Side-chain swaps in a nanobody against the ribonuclease P protein

The target is the protein component of ribonuclease P from Magnetovibrio sp.

Target sequence: MPTVQSNSVTITRLKRRSDFVSITRRGQKWATPGLVLQSHRRKGAETTSRDGIRVGFTVTKKVGNAVIRNRARRRLKAVAGDIIATHGQDLTDYVLIGRAGTLKRPYALLVSDLKTAMQRLNAYRA

Starting nanobody, numbered sequentially along the chain: QVQLVESGGGLVQAGDSLRLSCAASGRTVSDFVMAWFRQAPGKEREFVAAIGWDGRNTYYADSVRGRFTISKDNAKNTVNLRMNSLKSEDTAIYYCAALEDRGIIGPPYPEDVDYWGQGTQVTVSS

Computed backbone of the complex, before any changes:
């Protein structure tokens, strides 16, 4: 279930704050109406993880209370599951950041947002 | 904690050039991603141009690419927008914007903006 048909790349979830801080220092961000994507391609010197793709989710506090933020997070997880399994680059970290539009934006447009952000960050595997 | 004051707006003829300036006080423009947005009557505030915190990366809306140039002047603590080949469609209130998140590359959205100026009117008559 964790792996998708297209290749042997393993996808792991980022959960610890220290992981997010590391990516924030090294990654670039692309904003869309439904989400902000941050990505970082790991190099050989960053060999602490050989897990292929790592994906994290966060939602800024200004989006709402914990219930609202959890709903936004669930929507982001759904979008990432559909797209990163197919189009994610190996040895790349992705952080999807929820924003005000994450809850209201139609799902298909969130998918479009993620694909666009991946392409703009040079983190989209065709 | 930064104040932004736009100047340089006015009434011009189609085809003319105009230069907007945004004076920052309280903090230096090098602390921020700086941007210009505009709002035409009956429309939403839209992105025009952005410049990265170090002045190296610039981004433009498709409607202004090749006609407008964003720049920073760190010595005067200003951000400028040179507008050439003005069209009636450029008529709007132009707003200076500053973003705390220096990691954002590409076009920012209004919700990414931490500080707004008061706006300056640009009117282009045919």
């Amino acid at each position: 279930m964790p792996t998708v048909q297209s290749n042997s790349v393993t996808i792991t979830r980022l959960k610890r704050r220290s992981d997010f801080v590391s990516i924030t220092r090294r990654g670039q961000k692309w904003a869309t109406p439904g989400l902000v994507l941050q990505s970082h391609r790991r190099k050989g010197a960053e060999t602490t993880s050989r897990d292929g793709i790592r994906v994290g989710f966060t939602v800024t506090k200004k989006v709402g209370n914990a219930v609202i933020r959890n709903r936004a997070r669930r929507r982001l997880k759904a979008v990432a599951g559909d797209i990163i399994a197919t189009h994610g680059q190996d040895l790349t970290d992705y952080v999807l950041i929820g924003r005000a539009g994450t809850l209201k934006r139609p799902y298909a447009l969130l998918v479009s947002d993620l694909k666009t952000a991946m392409q703009r960050l040079n983190a989209y595997r065709a | 904690q930064v104040q932004l004051v736009e100047s340089g707006g006015g009434l011009v003829q189609a085809g003319d050039s105009l230069r907007l300036s945004c004076a920052a006080s309280g903090r230096t423009v090098s602390d921020f991603v700086m941007a210009w947005f505009r709002q035409a009557p009956g429309k939403e505030r839209e992105f025009v141009a952005a410049i990265g915190w170090d002045g190296r990366n610039t981004y433009y809306a498709d409607s202004v690419r090749g006609r407008f140039t964003i720049s920073k002047d760190n010595a005067k603590n200003t951000v400028n927008l040179r507008m050439n080949s003005l069209k009636s469609e450029d008529t709007a209130i132009y707003y200076c914007a500053a973003l705390e998140d220096r990691g954002i590359i590409g076009p920012p959205y209004p919700e990414d903006v931490d500080y707004w100026g008061q706006g300056t009117q640009v009117t282009v008559s045919s």

All structures and binding outcomes here are computational estimates, and none has been measured.

The first variant, L99A/G103L, is predicted to boost binding greatly. Both swaps lie in the nanobody's CDR3 loop, where position 99 makes no steady target contact before or after. Gly103 forms a backbone hydrogen bond with target Lys29, and Leu103 keeps it while adding packing against target Gly27 and Lys29. Elsewhere, nanobody Tyr59 now meets target Trp30, and nanobody Ile104 meets Lys29. The extra packing is a plausible cause, although neither swap is tested alone. This variant becomes the current lead.

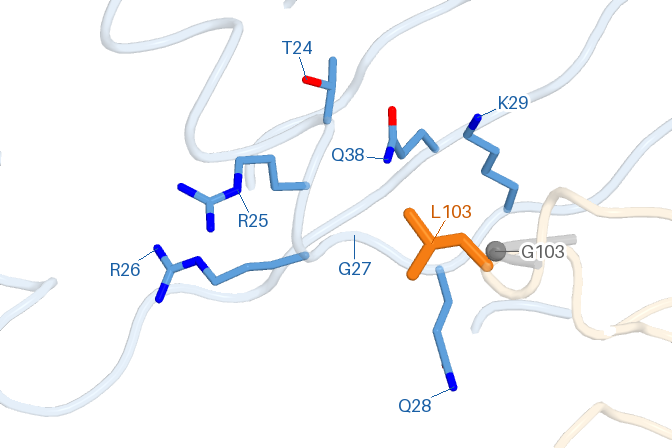
G103L near target Gly27, Gln28 and Lys29, with the old side chain in gray, the new one in orange and target residues in blue. Only one of the repeated predictions is pictured each time, with dashes for its possible hydrogen bonds; the text follows the consensus of the predictions, so the two can differ.

With E100D/L103G, predicted affinity falls sharply, and the model cannot place the nanobody with confidence. Nanobody Glu100 has no steady target contact, whereas returning to glycine at 103 removes the side chain that rests on target Gly27 and Lys29. That loss may explain the result, but the shorter Asp100 could also unsettle the loop.

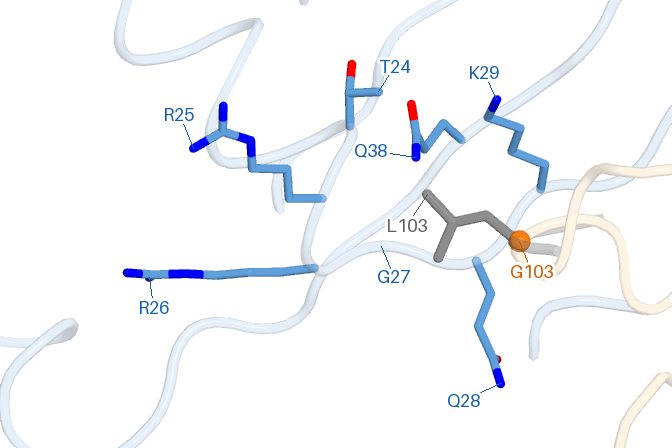
L103G beside target Gly27, Gln28 and Lys29.

L103I/I105W is a much poorer predicted binder, again without a reliable docking position. In the lead, nanobody Ile105 lies against target Gln28, Trp30 and Leu121 and makes its own backbone hydrogen bond to Lys29. Tryptophan may be too bulky for that space, while isoleucine at 103 branches closer to the backbone than leucine does and may fit differently.

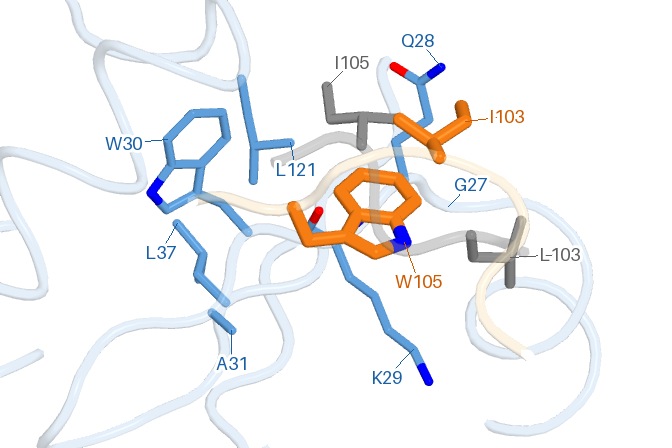
I105W and L103I laid onto the lead's pose, near target Gly27, Gln28, Lys29, Trp30 and Leu121.

L103W/E111D ranks far lower and yields no dependable model of the complex. It puts a large ring where Leu103 meets target Gly27 and Lys29, and it shortens nanobody Glu111, which packs against target Arg99 and forms a salt bridge with it. Aspartate retains the charge but may lack the reach. Either swap could be responsible.

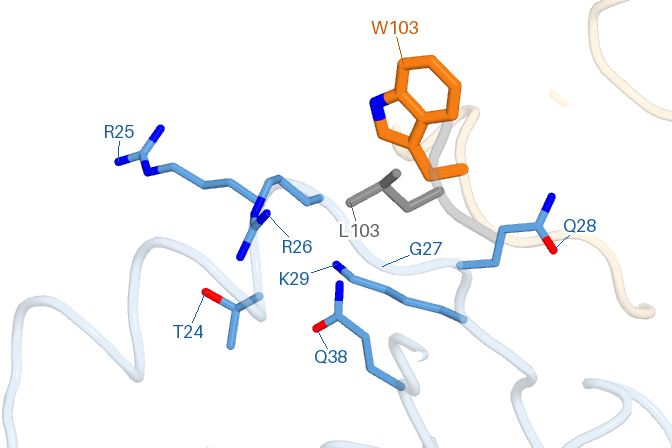
L103W beside target Gly27, Gln28 and Lys29.

The pair L103M/Y109V is predicted to diminish binding greatly, leaving the nanobody's placement uncertain. Methionine is hydrophobic like Leu103, but more flexible. Valine removes the ring of nanobody Tyr109, which lies across target Ala31, Thr32 and Pro33, and so small a side chain probably cannot cover the same surface.

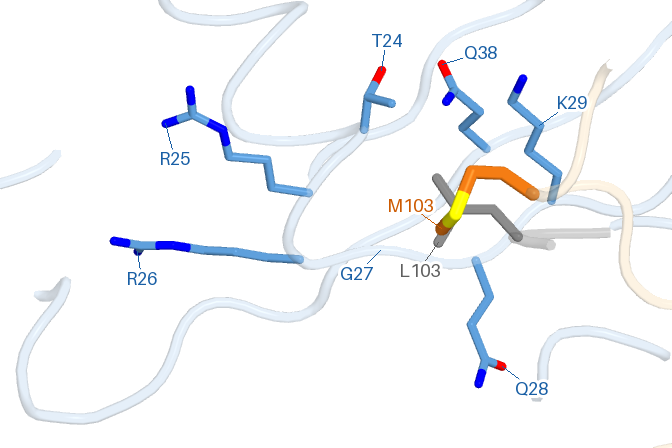
L103M next to target Gly27, Gln28 and Lys29.

Predicted affinity also falls steeply for D101W/Y109H, and no trustworthy complex emerges. Nanobody Asp101 packs against target Lys29 and forms a salt bridge with it, which uncharged tryptophan cannot do. Histidine at 109 offers a smaller, more polar ring to the target patch from Ala31 to Pro33. The two effects cannot be separated.

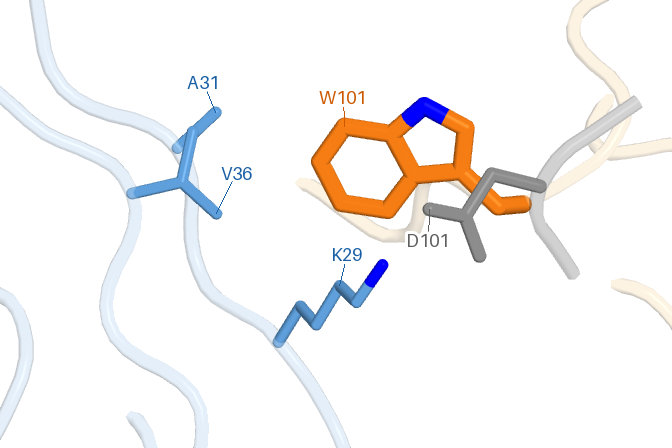
D101W laid onto the lead's pose, near target Lys29, Ala31 and Val36.

I104T/Y109F ranks far below the lead, with no clear binding arrangement. Threonine puts a small polar group where Ile104 packs against target Lys29, whose long hydrocarbon stem suits a nonpolar neighbor. Phenylalanine preserves the ring at 109 but lacks the hydroxyl. The loss could come from either swap or both.

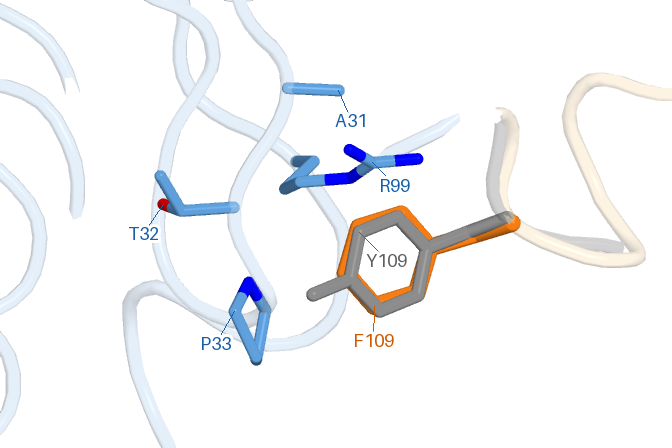
Y109F beside target Ala31, Thr32, Pro33 and Arg99.

On its own, D101Q is a far poorer predicted binder, and its position on the target is unresolved. Glutamine can form hydrogen bonds, but it is longer than aspartate and has no charge with which to pair with target Lys29. This single swap shows that nanobody position 101 matters, probably through its salt bridge, its compact shape or both.

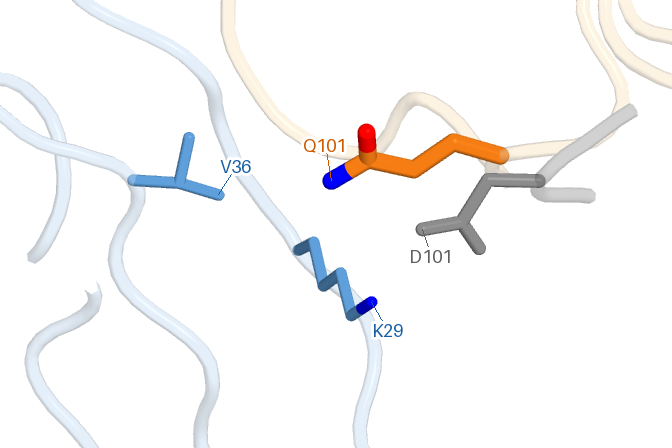
D101Q laid onto the lead's pose, near target Lys29 and Val36.

For Y59R/Y109L, predicted affinity falls a long way. Arg59, in the nanobody's CDR2, still packs against target Trp30, but brings positive charge toward a protein already rich in lysine and arginine. Leu109 touches target Ala31 and Arg99 and gives up the tyrosine's contacts with Thr32 and Pro33. Nanobody Leu103 also stops packing against Lys29, suggesting that the disturbance spreads along the loop.

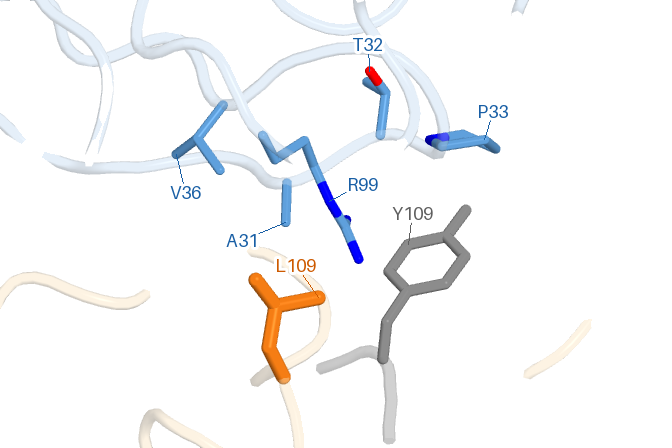
Y109L among target Ala31, Thr32, Pro33 and Arg99.

Y59F/I104L is a better predicted binder. Phe59 keeps the packing against target Trp30, so that contact appears not to need the tyrosine hydroxyl. Where Ile104 meets only target Lys29, Leu104 also reaches Trp30 and Ala31. Moving the branch point outward may help the side chain settle against this strand, although the gain belongs to the pair. Both swaps are carried into the new lead.

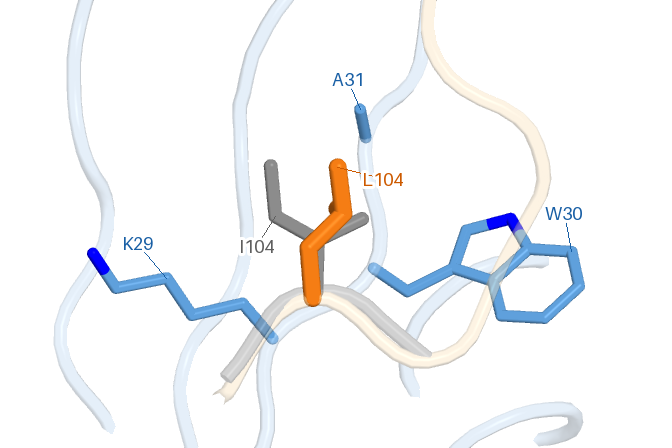
I104L against target Lys29, Trp30 and Ala31.

The single swap P108L is predicted to boost binding further. Neither proline nor leucine at this CDR3 position touches the target steadily, and nanobody Leu104 loses its packing against target Trp30, so the contacts do not explain the gain. Removing proline's backbone constraint may let the loop take a more favorable shape. The current lead now includes Leu108.

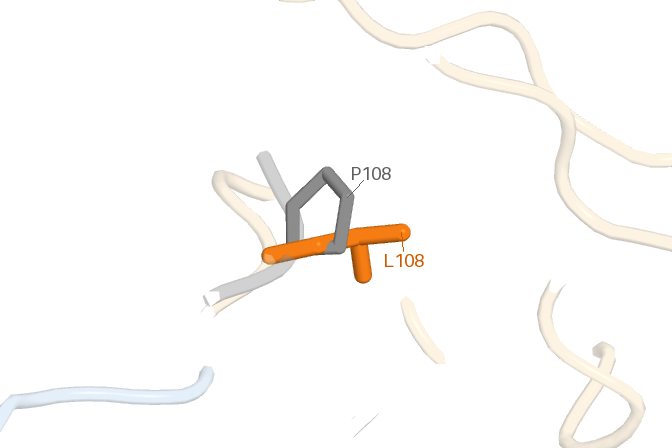
P108L, with no target residue close enough to be drawn.

P107D/Y109F ranks much lower. Nanobody Pro107 packs against target Trp30, a familiar pairing of proline with an aromatic ring, whereas Asp107 only grazes Trp30 and Ala31. Phe109 retains the contacts with target Ala31, Thr32 and Pro33. Nanobody Glu111 loses a hydrogen bond that it makes in the lead to the backbone of target Ala100. The contacts cast more suspicion on the proline swap, but the missing hydroxyl may also matter.

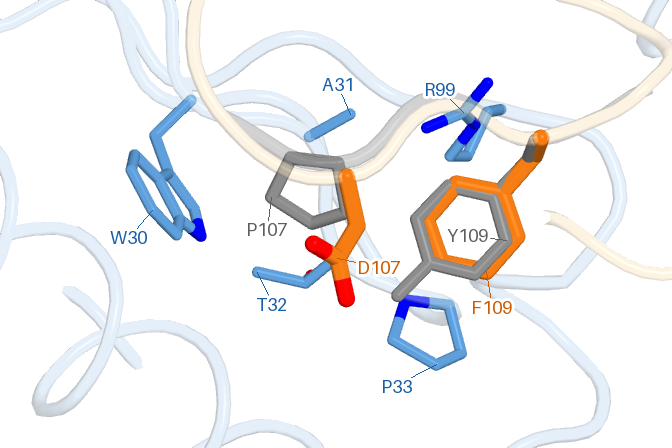
Y109F and P107D near target Trp30, Ala31, Thr32, Pro33 and Arg99.

D101E is predicted to diminish binding severely, and the model finds no convincing placement. Glutamate keeps the negative charge that pairs with target Lys29 and adds just one methylene group. Charge alone is therefore not enough. Taken with the glutamine and tryptophan variants, this suggests that the site needs the short reach of aspartate.

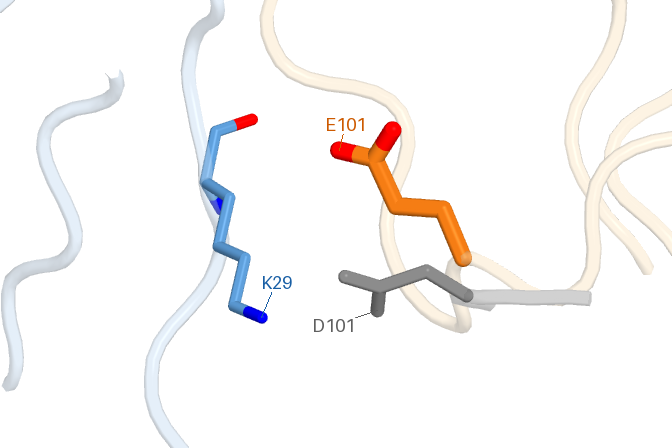
D101E laid onto the lead's pose, beside target Lys29.

With L103P/L104I, predicted affinity falls far below the lead's, and the nanobody shifts on the target. Pro103 still packs against target Lys29 but loses both the Gly27 contact and the backbone hydrogen bond to Lys29, consistent with proline having no amide hydrogen and restricting the backbone. Ile104 makes no steady contact, and nanobody Glu111 loses its bond to target Ala100. Because isoleucine serves at 104 in an earlier lead, proline is the likelier cause.

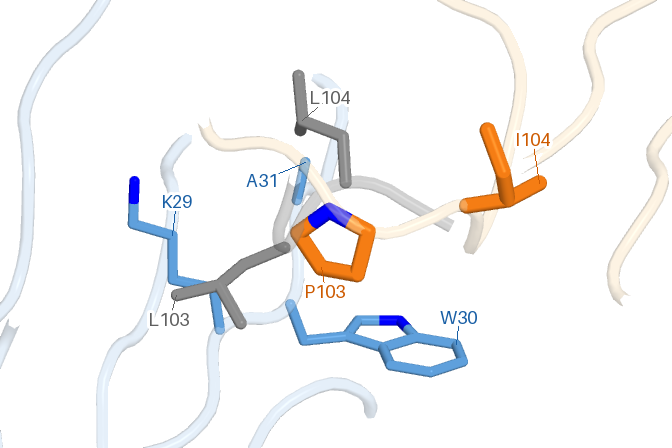
L103P and L104I near target Lys29, Trp30 and Ala31, with the lead laid onto the new pose.

G106E/D112Y is a much poorer predicted binder and cannot be docked reliably. Nanobody Gly106 just brushes target Lys29 and Trp30, and glutamate there adds bulk and charge while reducing backbone freedom. Tyrosine at 112 removes the acid with which Asp112 forms a salt bridge to target Arg99. Either change could disrupt the interface.

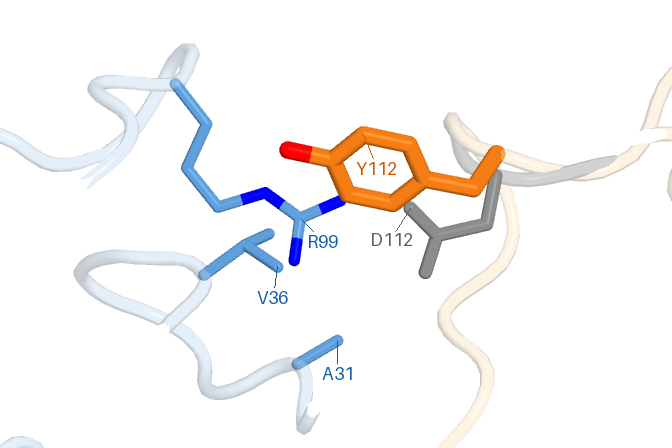
D112Y laid onto the lead's pose, near target Ala31, Val36 and Arg99.

L104E alone ranks far lower, with the binding arrangement left in doubt. An acid beside target Lys29 might seem attractive, but Leu104 contributes packing, while nanobody Asp101 already supplies the charge partner. This result and the threonine variant both suggest that position 104 needs a hydrophobic side chain.

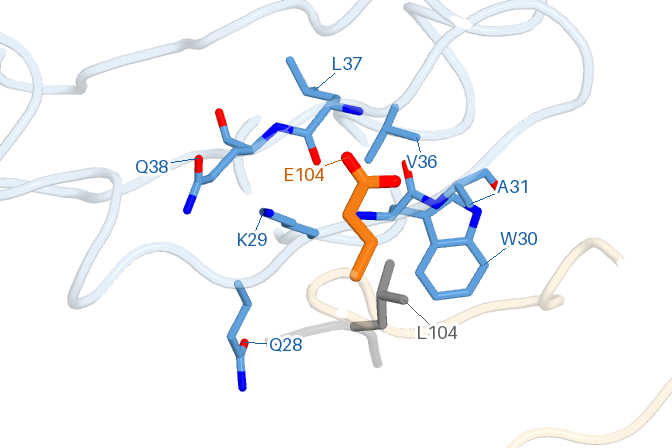
L104E laid onto the lead's pose, near target Lys29, Trp30, Ala31 and Val36.

Predicted affinity falls sharply with D54N/D112E, for which the complex is again poorly defined. Asp54, in CDR2, has no steady target contact, although neutralizing it could weaken general attraction to this basic protein. Glutamate at 112 keeps the charge but may misalign the salt bridge to target Arg99. Neither explanation is tested separately.

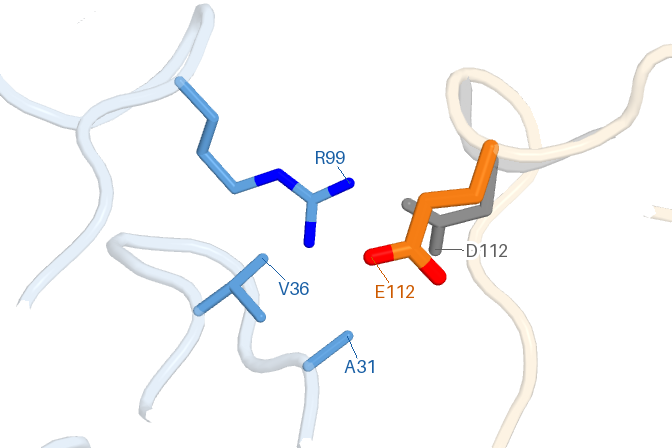
D112E laid onto the lead's pose, near target Ala31, Val36 and Arg99.

The best design overall carries Y59F/L99A/G103L/I104L/P108L. It is a far better predicted binder than the starting nanobody, and its interface is modelled with confidence.

Final sequence: QVQLVESGGGLVQAGDSLRLSCAASGRTVSDFVMAWFRQAPGKEREFVAAIGWDGRNTFYADSVRGRFTISKDNAKNTVNLRMNSLKSEDTAIYYCAAAEDRLLIGPLYPEDVDYWGQGTQVTVSS

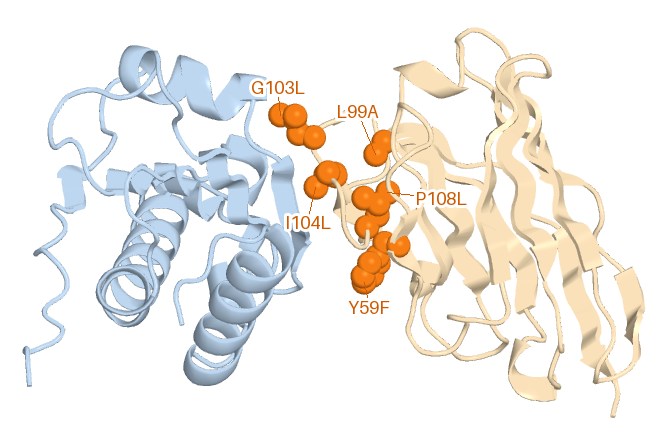
The final complex, with the target in pale blue, the nanobody in pale orange and side chains that differ from the start as orange spheres.

The predictions favor a CDR3 that lies along the target from Gly27 to Pro33, with the backbone of nanobody positions 103 and 105 hydrogen bonded to target Lys29. Medium-sized hydrophobic side chains suit this stretch: Leu103 against Gly27 and Lys29, Leu104 against Lys29, and Ile105 against Gln28, Trp30 and Leu121. Nanobody Phe59 and Pro107 also pack against target Trp30, while Tyr109 covers target Ala31, Thr32 and Pro33. Away from direct contact, leucine is preferred to proline at nanobody position 108.

The predictions also favor acids of the proper length, with nanobody Asp101 facing target Lys29, and nanobody Glu111 and Asp112 facing target Arg99. The clearest things to avoid, each shown by a single swap, are glutamine or glutamate at 101 and glutamate at 104. Paired swaps argue more tentatively against proline at 103, tryptophan at 103 or 105, and replacing the nanobody's Pro107, Tyr109, Glu111 or Asp112.